# Designing a nanobody against a Hymenobacter nuclear transport factor 2 family protein

Target sequence: MSTSYAFDTRQLVKQYLHALMARDVPALLACFADTVDWDIPGAQELAPWLGPRRTRNEIEEFYAQLFQQTEPVTAQLDYLLVDGPVAVVTGSFSTIMTRTGRLFSSRLCMQIVFEADKITHYRLLEDTLALARALEARPATSDRLEM

Starting nanobody, numbered sequentially: EVQLQASGGGLVQAGGSLRLSCAASGRTFSTYLMAWFRQAPGKEREFVTAISGNGRTTSYTDSVKGRFTISRDNAKNTVYLEMNSLKPEDTAVYYCATRKQYWSDDGLLNLELGYWGQGTQVTVSS

In silico complex, binder last:
């Protein structure tokens, strides 16, 4: 058990997850430091909210786009692993991609590092191929409109 | 603490139409995504369609797009599934469901489709 970090990492992650589920942008932004080592990898041409970000304004724009582009259906977090200021969350989720009406399902791995009580490092890993397929504008096989 | 009642199933010939209803009682209806699932004999329950709480976002599985339409009337706490151009493959028990959010004892989020109706049988004859 480490005693060098004075904050409760599990409680801080829980606060972040509560803000995320509530889609509470002010509460979400309050979880982050002024600048953050942020990256969510993926095909930015299809999903422009992905990729590296740094400032609170860029993070705000990410959540604005995420909340416009997704409607959550399920999420089941199976592990929260904590070592001092470092947390790793694993689980699965499904969400409707509002642009296409398609269901995107994926495993996730979220890595968060705190300095004091603020997030300074953020990674979310997900199934990038599944996301790209869910964002495909029109299948090749039939004429349908999902708008 | 949420009760869902699906109705409107029946026997219909291929090419026909049915309208399913899912009436909700209990707590706040208008804030919850509602979904329809179906389960054919010998198969796993599969997603059919969903609608967001405000009704602005919908999703359909590929096999029903263009034939099925989900809608909601929040004043009546009811979600509807209009099924047109029905095919024998649409034969199933249809269930409505809504989200339930809770936090486990160890602090892990669960957002699941945790409230389910008892289902209504749809049978499409050839």
């Amino acid at each position: 058990m480490s005693t060098s970090y004075a904050f409760d990492t599990r409680q801080l992650v829980k606060q972040y997850l509560h803000a995320l589920m509530a889609r509470d942008v002010p509460a979400l932004l309050a979880c982050f430091a002024d600048t953050v080592d942020w990256d969510i990898p993926g095909a930015q041409e299809l999903a422009p909210w992905l990729g590296p970000r740094r400032t609170r304004n860029e993070i705000e724009e990410f959540y604005a786009q995420l909340f416009q582009q997704t409607e959550p259906v399920t999420a089941q977090l199976d592990y929260l692993l904590v070592d001092g200021p470092v947390a790793v969350v694993t689980g699965s989720f499904s969400t409707i991609m509002t642009r296409t009406g398609r269901l995107f399902s994926s495993r996730l791995c979220m890595q968060i590092v705190f300095e004091a009580d603020k997030i300074t490092h953020y990674r979310l890993l997900e199934d990038t191929l599944a996301l790209a397929r869910a964002l495909e504008a029109r299948p090749a096989t039939s004429d349908r409109l999902e708008m | 603490e949420v009760q869902l009642q699906a109705s409107g199933g029946g026997l219909v010939q291929a090419g026909g139409s049915l309208r399913l209803s899912c009436a909700a009682s209990g707590r706040t209806f208008s804030t919850y995504l509602m979904a329809w699932f179906r389960q054919a004999p010998g198969k796993e329950r599969e997603f059919v369609t969903a609608i967001s709480g405000n009704g602005r976002t919908t999703s359909y599985t590929d096999s029903v797009k263009g034939r099925f339409t989900i809608s909601r009337d929040n004043a009546k706490n009811t979600v509807y599934l209009e099924m047109n151009s029905l095919k024998p493959e649409d034969t199933a028990v249809y269930y409505c469901a809504t989200r339930k959010q809770y936090w486990s004892d160890d602090g892990l989020l669960n957002l699941e489709l945790g409230y389910w109706g008892q289902g209504t049988q749809v049978t499409v004859s050839s």

All structures and outcomes here are a model's predictions, not laboratory measurements.

## Candidate 1

What happens when the binder takes Y32N in CDR1, with Q101E and E112S in CDR3?

Prediction: The trio is advantageous and becomes the working design. Binder position 32 has no stable contact before or after, 101 gives up a faint touch on target M21, and 112 still only grazes target T74. Elsewhere, binder D106 and L108 reach target K14 and binder N110 settles against target Q76, while some other packing disappears. The benefit may be indirect, and no single mutation can claim it.

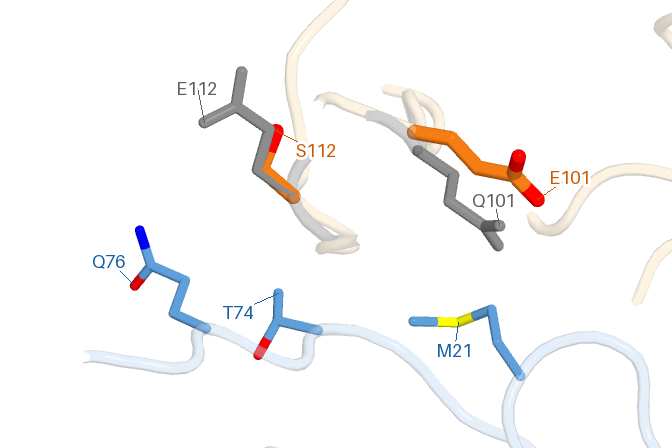
Binder mutations E112S and Q101E near target M21, T74 and Q76, with old side chains gray, new ones orange and target residues blue. The close-ups each come from a single predicted structure, whose polar contacts are dashed; the text goes by what most predictions agree on, which may be fewer bonds.

## Candidate 2

How does the binder fare with T57R in CDR2 and R99I in CDR3?

Prediction: Binding diminishes sharply, so the working design stays. Binder R57 gains backbone hydrogen bonds and a salt bridge to target E71, but leaves target I96 and approaches the positive target R23. Isoleucine at binder 99 cannot make arginine's salt bridge to target E71 or its hydrogen bond to the target P72 backbone. The new polar contacts apparently fail to compensate.

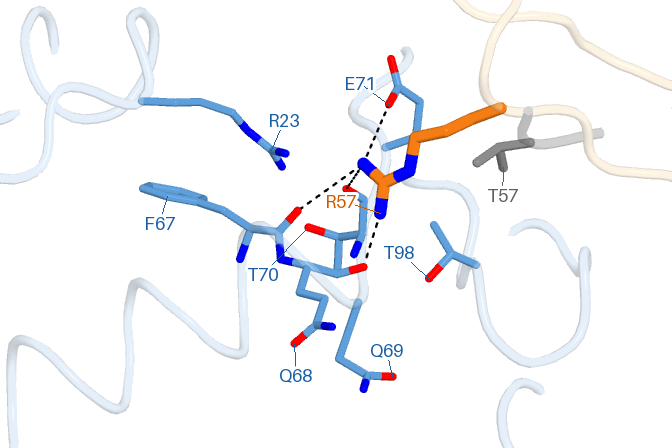
Binder T57R with target R23, F67, Q68, T70, E71 and T98.

## Candidate 3

What follows from N110I and L111Y in the binder's CDR3?

Prediction: This is a large loss, and the pair is dropped. Binder N110 lies against target Q76 and hydrogen-bonds to the target L77 backbone, and isoleucine does neither. Binder Y111 keeps the backbone bond to target A75, but its ring trades target V73 for P72 and A75. Lost polarity or added bulk could be responsible.

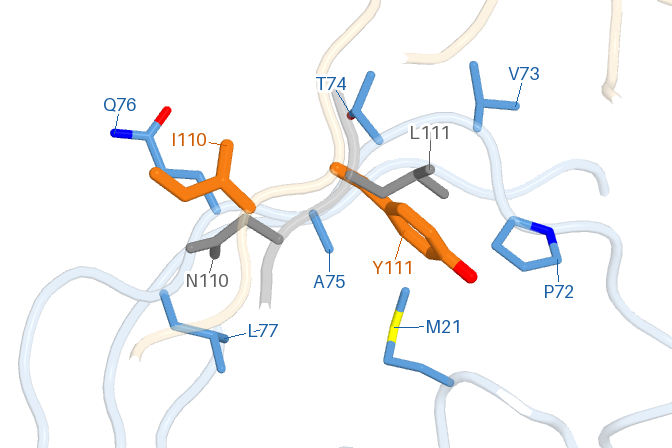
Binder L111Y and N110I beside target M21 and P72 through L77.

## Candidate 4

Do T57I, G107I and N110S change the binder's prospects?

Prediction: They are expected to hurt badly, and none is kept. Binder I57 contacts target I96 and T98 just as threonine does. Binder S110 hydrogen-bonds to target Q76 but no longer to the L77 backbone. Replacing the flexible binder G107 with branched isoleucine may strain CDR3, and neighboring D106 does lose its bond to target K14.

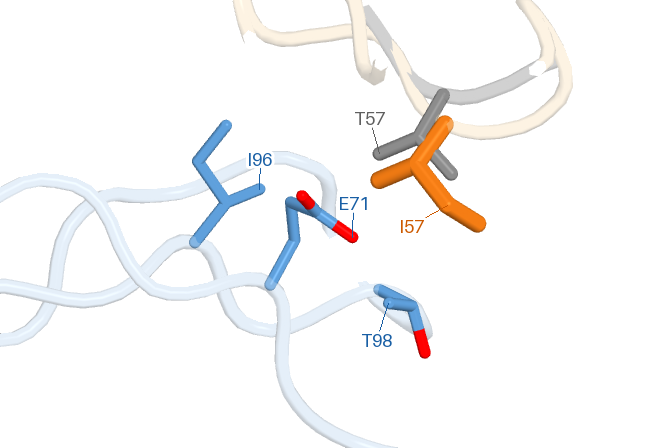
Binder T57I with target E71, I96 and T98.

## Candidate 5

What is the effect of L108H and L111W in the binder's CDR3?

Prediction: The candidate is far inferior by the score and is set aside. Binder H108 keeps target K14 and L80 but loses L77, a natural hydrophobic partner for leucine. Binder W111, like the earlier tyrosine, retains the backbone bond to target A75 while exchanging V73 for P72. Large rings may fit poorly here, though neither is tested alone.

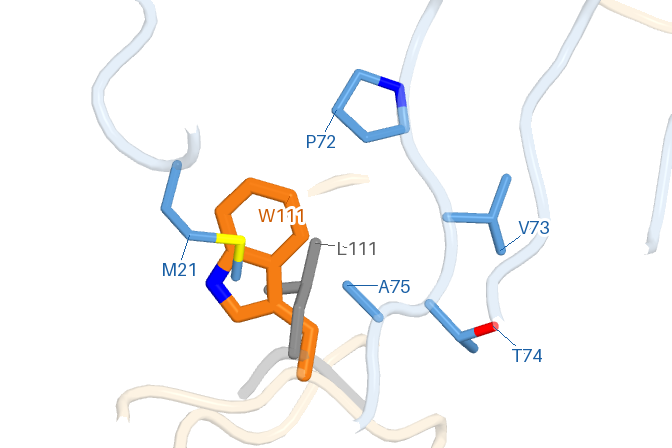
Binder L111W with target M21, P72, V73, T74 and A75.

## Candidate 6

How do R99L and L108I affect the binder?

Prediction: They are severely damaging, leaving the working design unchanged. Binder L99 still rests on target V73 but forfeits the polar links to target E71 and P72. Binder I108 holds target L77 and L80 and loses K14. Hydrophobic contact alone seems a poor substitute for arginine, although the altered branching at 108 may also matter.

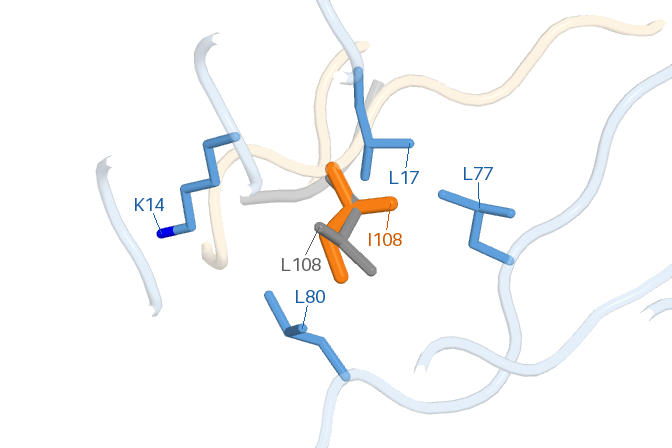
Binder L108I with target K14, L17, L77 and L80.

## Candidate 7

What does L109I do by itself in the binder's CDR3?

Prediction: It boosts binding and joins the working design. Leucine lies against target M21, and isoleucine keeps that contact while adding H18 on the same helix. The two side chains match in size and are both hydrophobic, so the gain probably comes from a shape that better fits the helix surface.

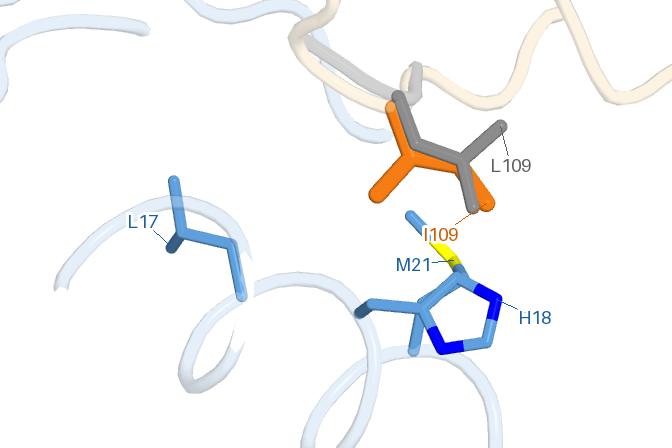
Binder L109I with target L17, H18 and M21.

## Candidate 8

Where do Y102N and S112P in CDR3 leave the binder?

Prediction: The result is a loss, and neither mutation is carried forward. Binder Y102 hydrogen-bonds to target Q76, which the shorter asparagine apparently cannot reach. Binder P112 only skims the target strand, as serine does, but proline restricts the backbone and may shift the loop. The salt bridge from binder R99 to target E71 also disappears.

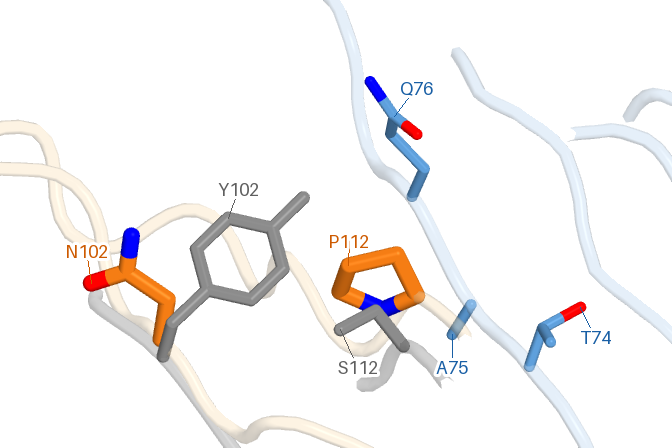
Binder S112P and Y102N near target T74, A75 and Q76.

## Candidate 9

What comes of combining binder L33D in CDR1 with D106V and L108G in CDR3?

Prediction: The combination is highly damaging and is discarded. The model cannot place this binder reliably, so its new contacts are unknown. In the working design, binder L33 sits lightly by target V73 and I96, D106 bonds through its backbone to target K14, and L108 covers target K14, L77 and L80. Adding charge near hydrophobic residues and removing the leucine side chain at 108 are plausible causes.

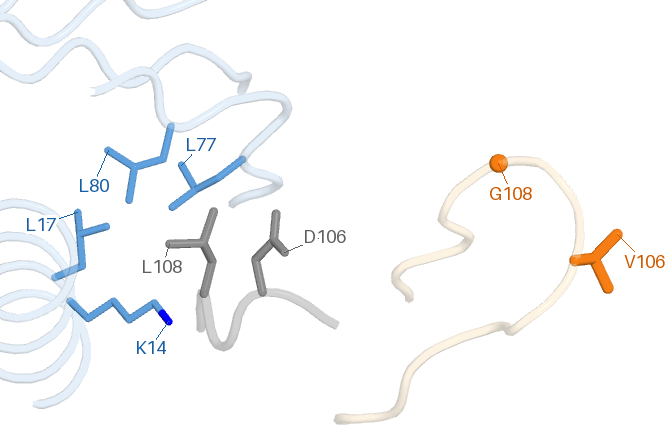
Binder L108G and D106V, laid onto the earlier design's pose, with target K14, L17, L77 and L80.

## Candidate 10

How does the binder respond to T57N and N110L?

Prediction: It is far inferior by the score, so the working design stands. Binder N57 keeps target T98 but loses the hydrophobic I96. Binder L110 stays against target Q76, yet its side chain cannot hydrogen-bond to the L77 backbone. Binder I109 also loses target H18, and any of these losses could contribute.

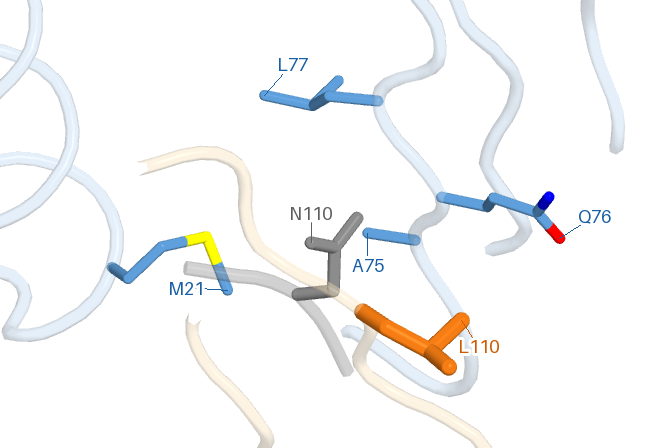
Binder N110L with target M21, A75, Q76 and L77.

## Candidate 11

What results from R99E, Y102E and L113I in the binder's CDR3?

Prediction: The set is expected to hurt and is not retained. Reversing the charge at binder 99 removes the links to target E71 and P72, and binder E102 lacks tyrosine's hydrogen bond to target Q76. Binder I113 contacts target V73 as leucine does, which makes the glutamates the likelier cause.

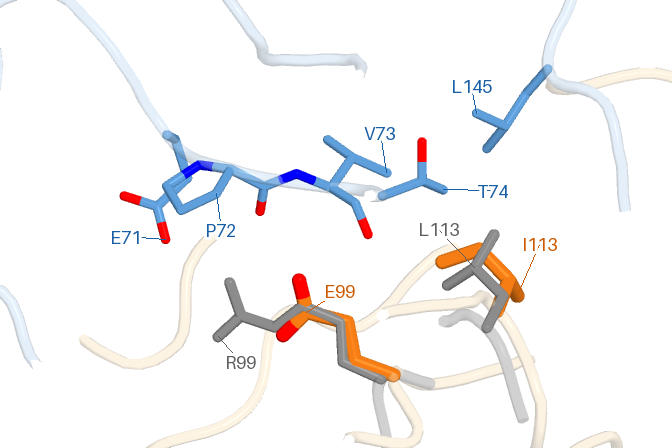
Binder R99E and L113I with target E71, P72, V73 and T74.

## Candidate 12

What is the outcome of S104D and L113F in the binder's CDR3?

Prediction: This is a gain, and both enter the working design. Binder 104 has no lasting target contact in either form, while the broader F113 extends from target V73 to T74. Binder R99 exchanges its salt bridge to target E71 for a hydrogen bond to the V73 backbone, and binder W103 picks up target L17. The phenylalanine offers the more direct explanation, but its effect is not isolated.

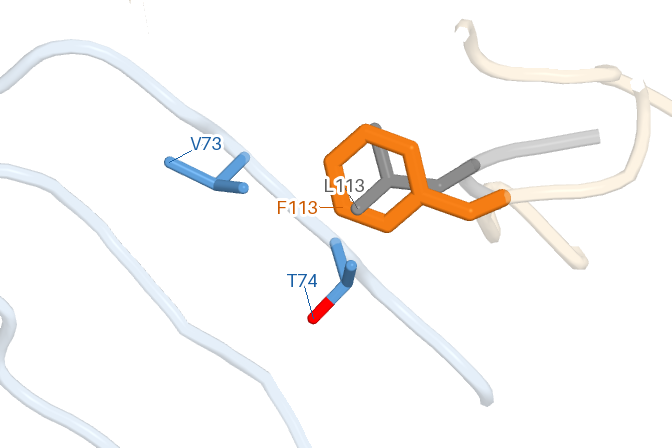
Binder L113F with target V73 and T74.

## Candidate 13

How does the binder perform with R99L and N110R?

Prediction: Binding diminishes, and the pair is left behind. Binder R110 packs against target Q76, which asparagine by now only brushes. Binder L99 keeps target V73 but loses the hydrogen bonds to the P72 and V73 backbone. With the salt bridge already absent, this suggests that arginine's value at 99 includes those backbone bonds.

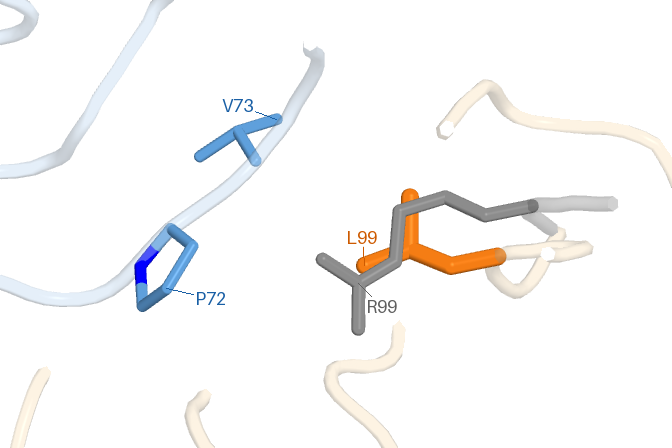
Binder R99L with target P72 and V73.

## Candidate 14

What do T57D and L108V mean for the binder?

Prediction: They are expected to hurt greatly, and the working design is unchanged. Binder D57 loses target I96 and puts a negative charge beside target E71, where repulsion is likely. The shorter binder V108 keeps target L77 but leaves D78, Y79 and L80 for the helix residues K14 and L17.

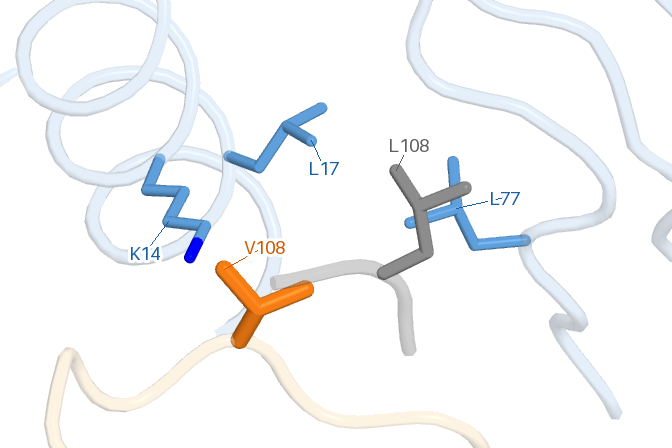
Binder L108V with target K14, L17 and L77, the old binder laid onto the new pose.

## Candidate 15

What happens with R99G and F113L in the binder's CDR3?

Prediction: The loss is large, so both are rejected. Binder G99 has none of arginine's contacts with target P72 and V73, and binder L113 keeps target V73 but gives up T74. Binder W103 also comes away from target L17 and M21, suggesting a disturbance that spreads through the loop.

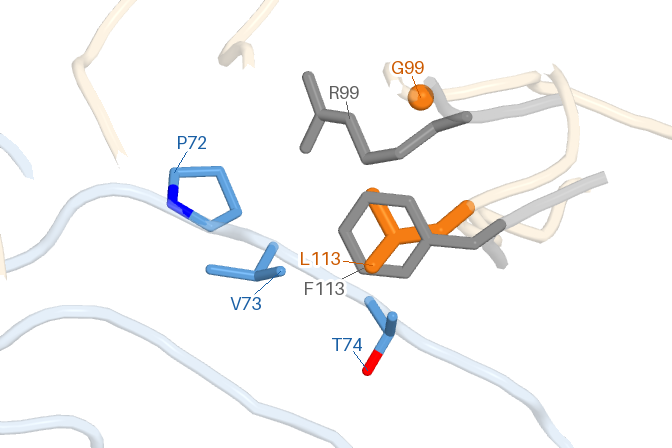
Binder F113L and R99G with target P72, V73 and T74.

## Candidate 16

How does W103V alone affect the binder?

Prediction: It is damaging and is not adopted. The broad tryptophan ring in CDR3 spans target L17, H18 and M21, whereas valine makes no stable contact. As the only mutation, it implies that covering this helix face takes more than a small hydrophobic side chain.

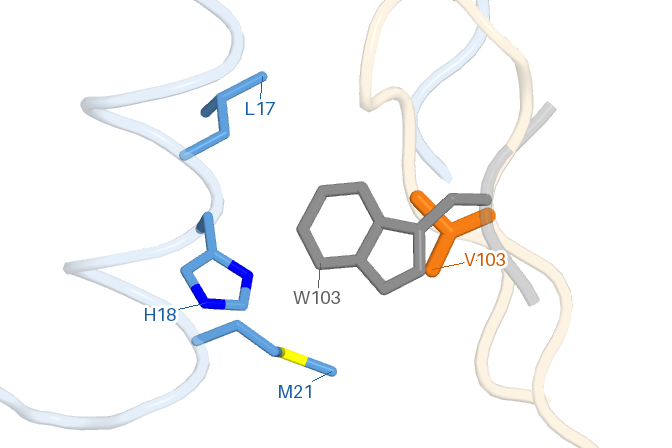
Binder W103V with target L17, H18 and M21.

## What the target favors

The best design is candidate 12, carrying Y32N, Q101E, S104D, L109I, E112S and L113F. It is far superior to the start by the score, and its interface is modelled with confidence.

Final sequence: EVQLQASGGGLVQAGGSLRLSCAASGRTFSTNLMAWFRQAPGKEREFVTAISGNGRTTSYTDSVKGRFTISRDNAKNTVYLEMNSLKPEDTAVYYCATRKEYWDDDGLINLSFGYWGQGTQVTVSS

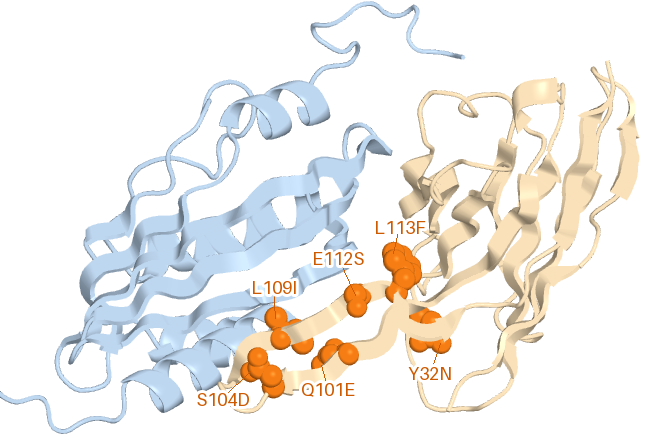
The final complex, with the target pale blue, the binder pale orange and side chains that differ from the start as orange spheres.

The predictions favor a CDR3 that runs along the target strand, with backbone hydrogen bonds from binder 109 and 111 to target L77 and A75. On the target helix bearing L17, H18 and M21, they prefer tryptophan over valine at binder 103 and isoleucine over leucine at 109, the two preferences tested singly.

Evidence from combined mutations favors leucine at binder 108 against target L77 through L80, phenylalanine at 113 over target V73 and T74, and arginine at 99 to bond with the target backbone at P72 and V73. In CDR2, the small, uncharged T57 appears to suit the site between target E71 and I96, where binder S52 and S59 also make contact.

The predictions discourage shrinking binder W103 and, less certainly, putting charge at 57, placing large rings at 111, or replacing R99, Y102, L108 or N110.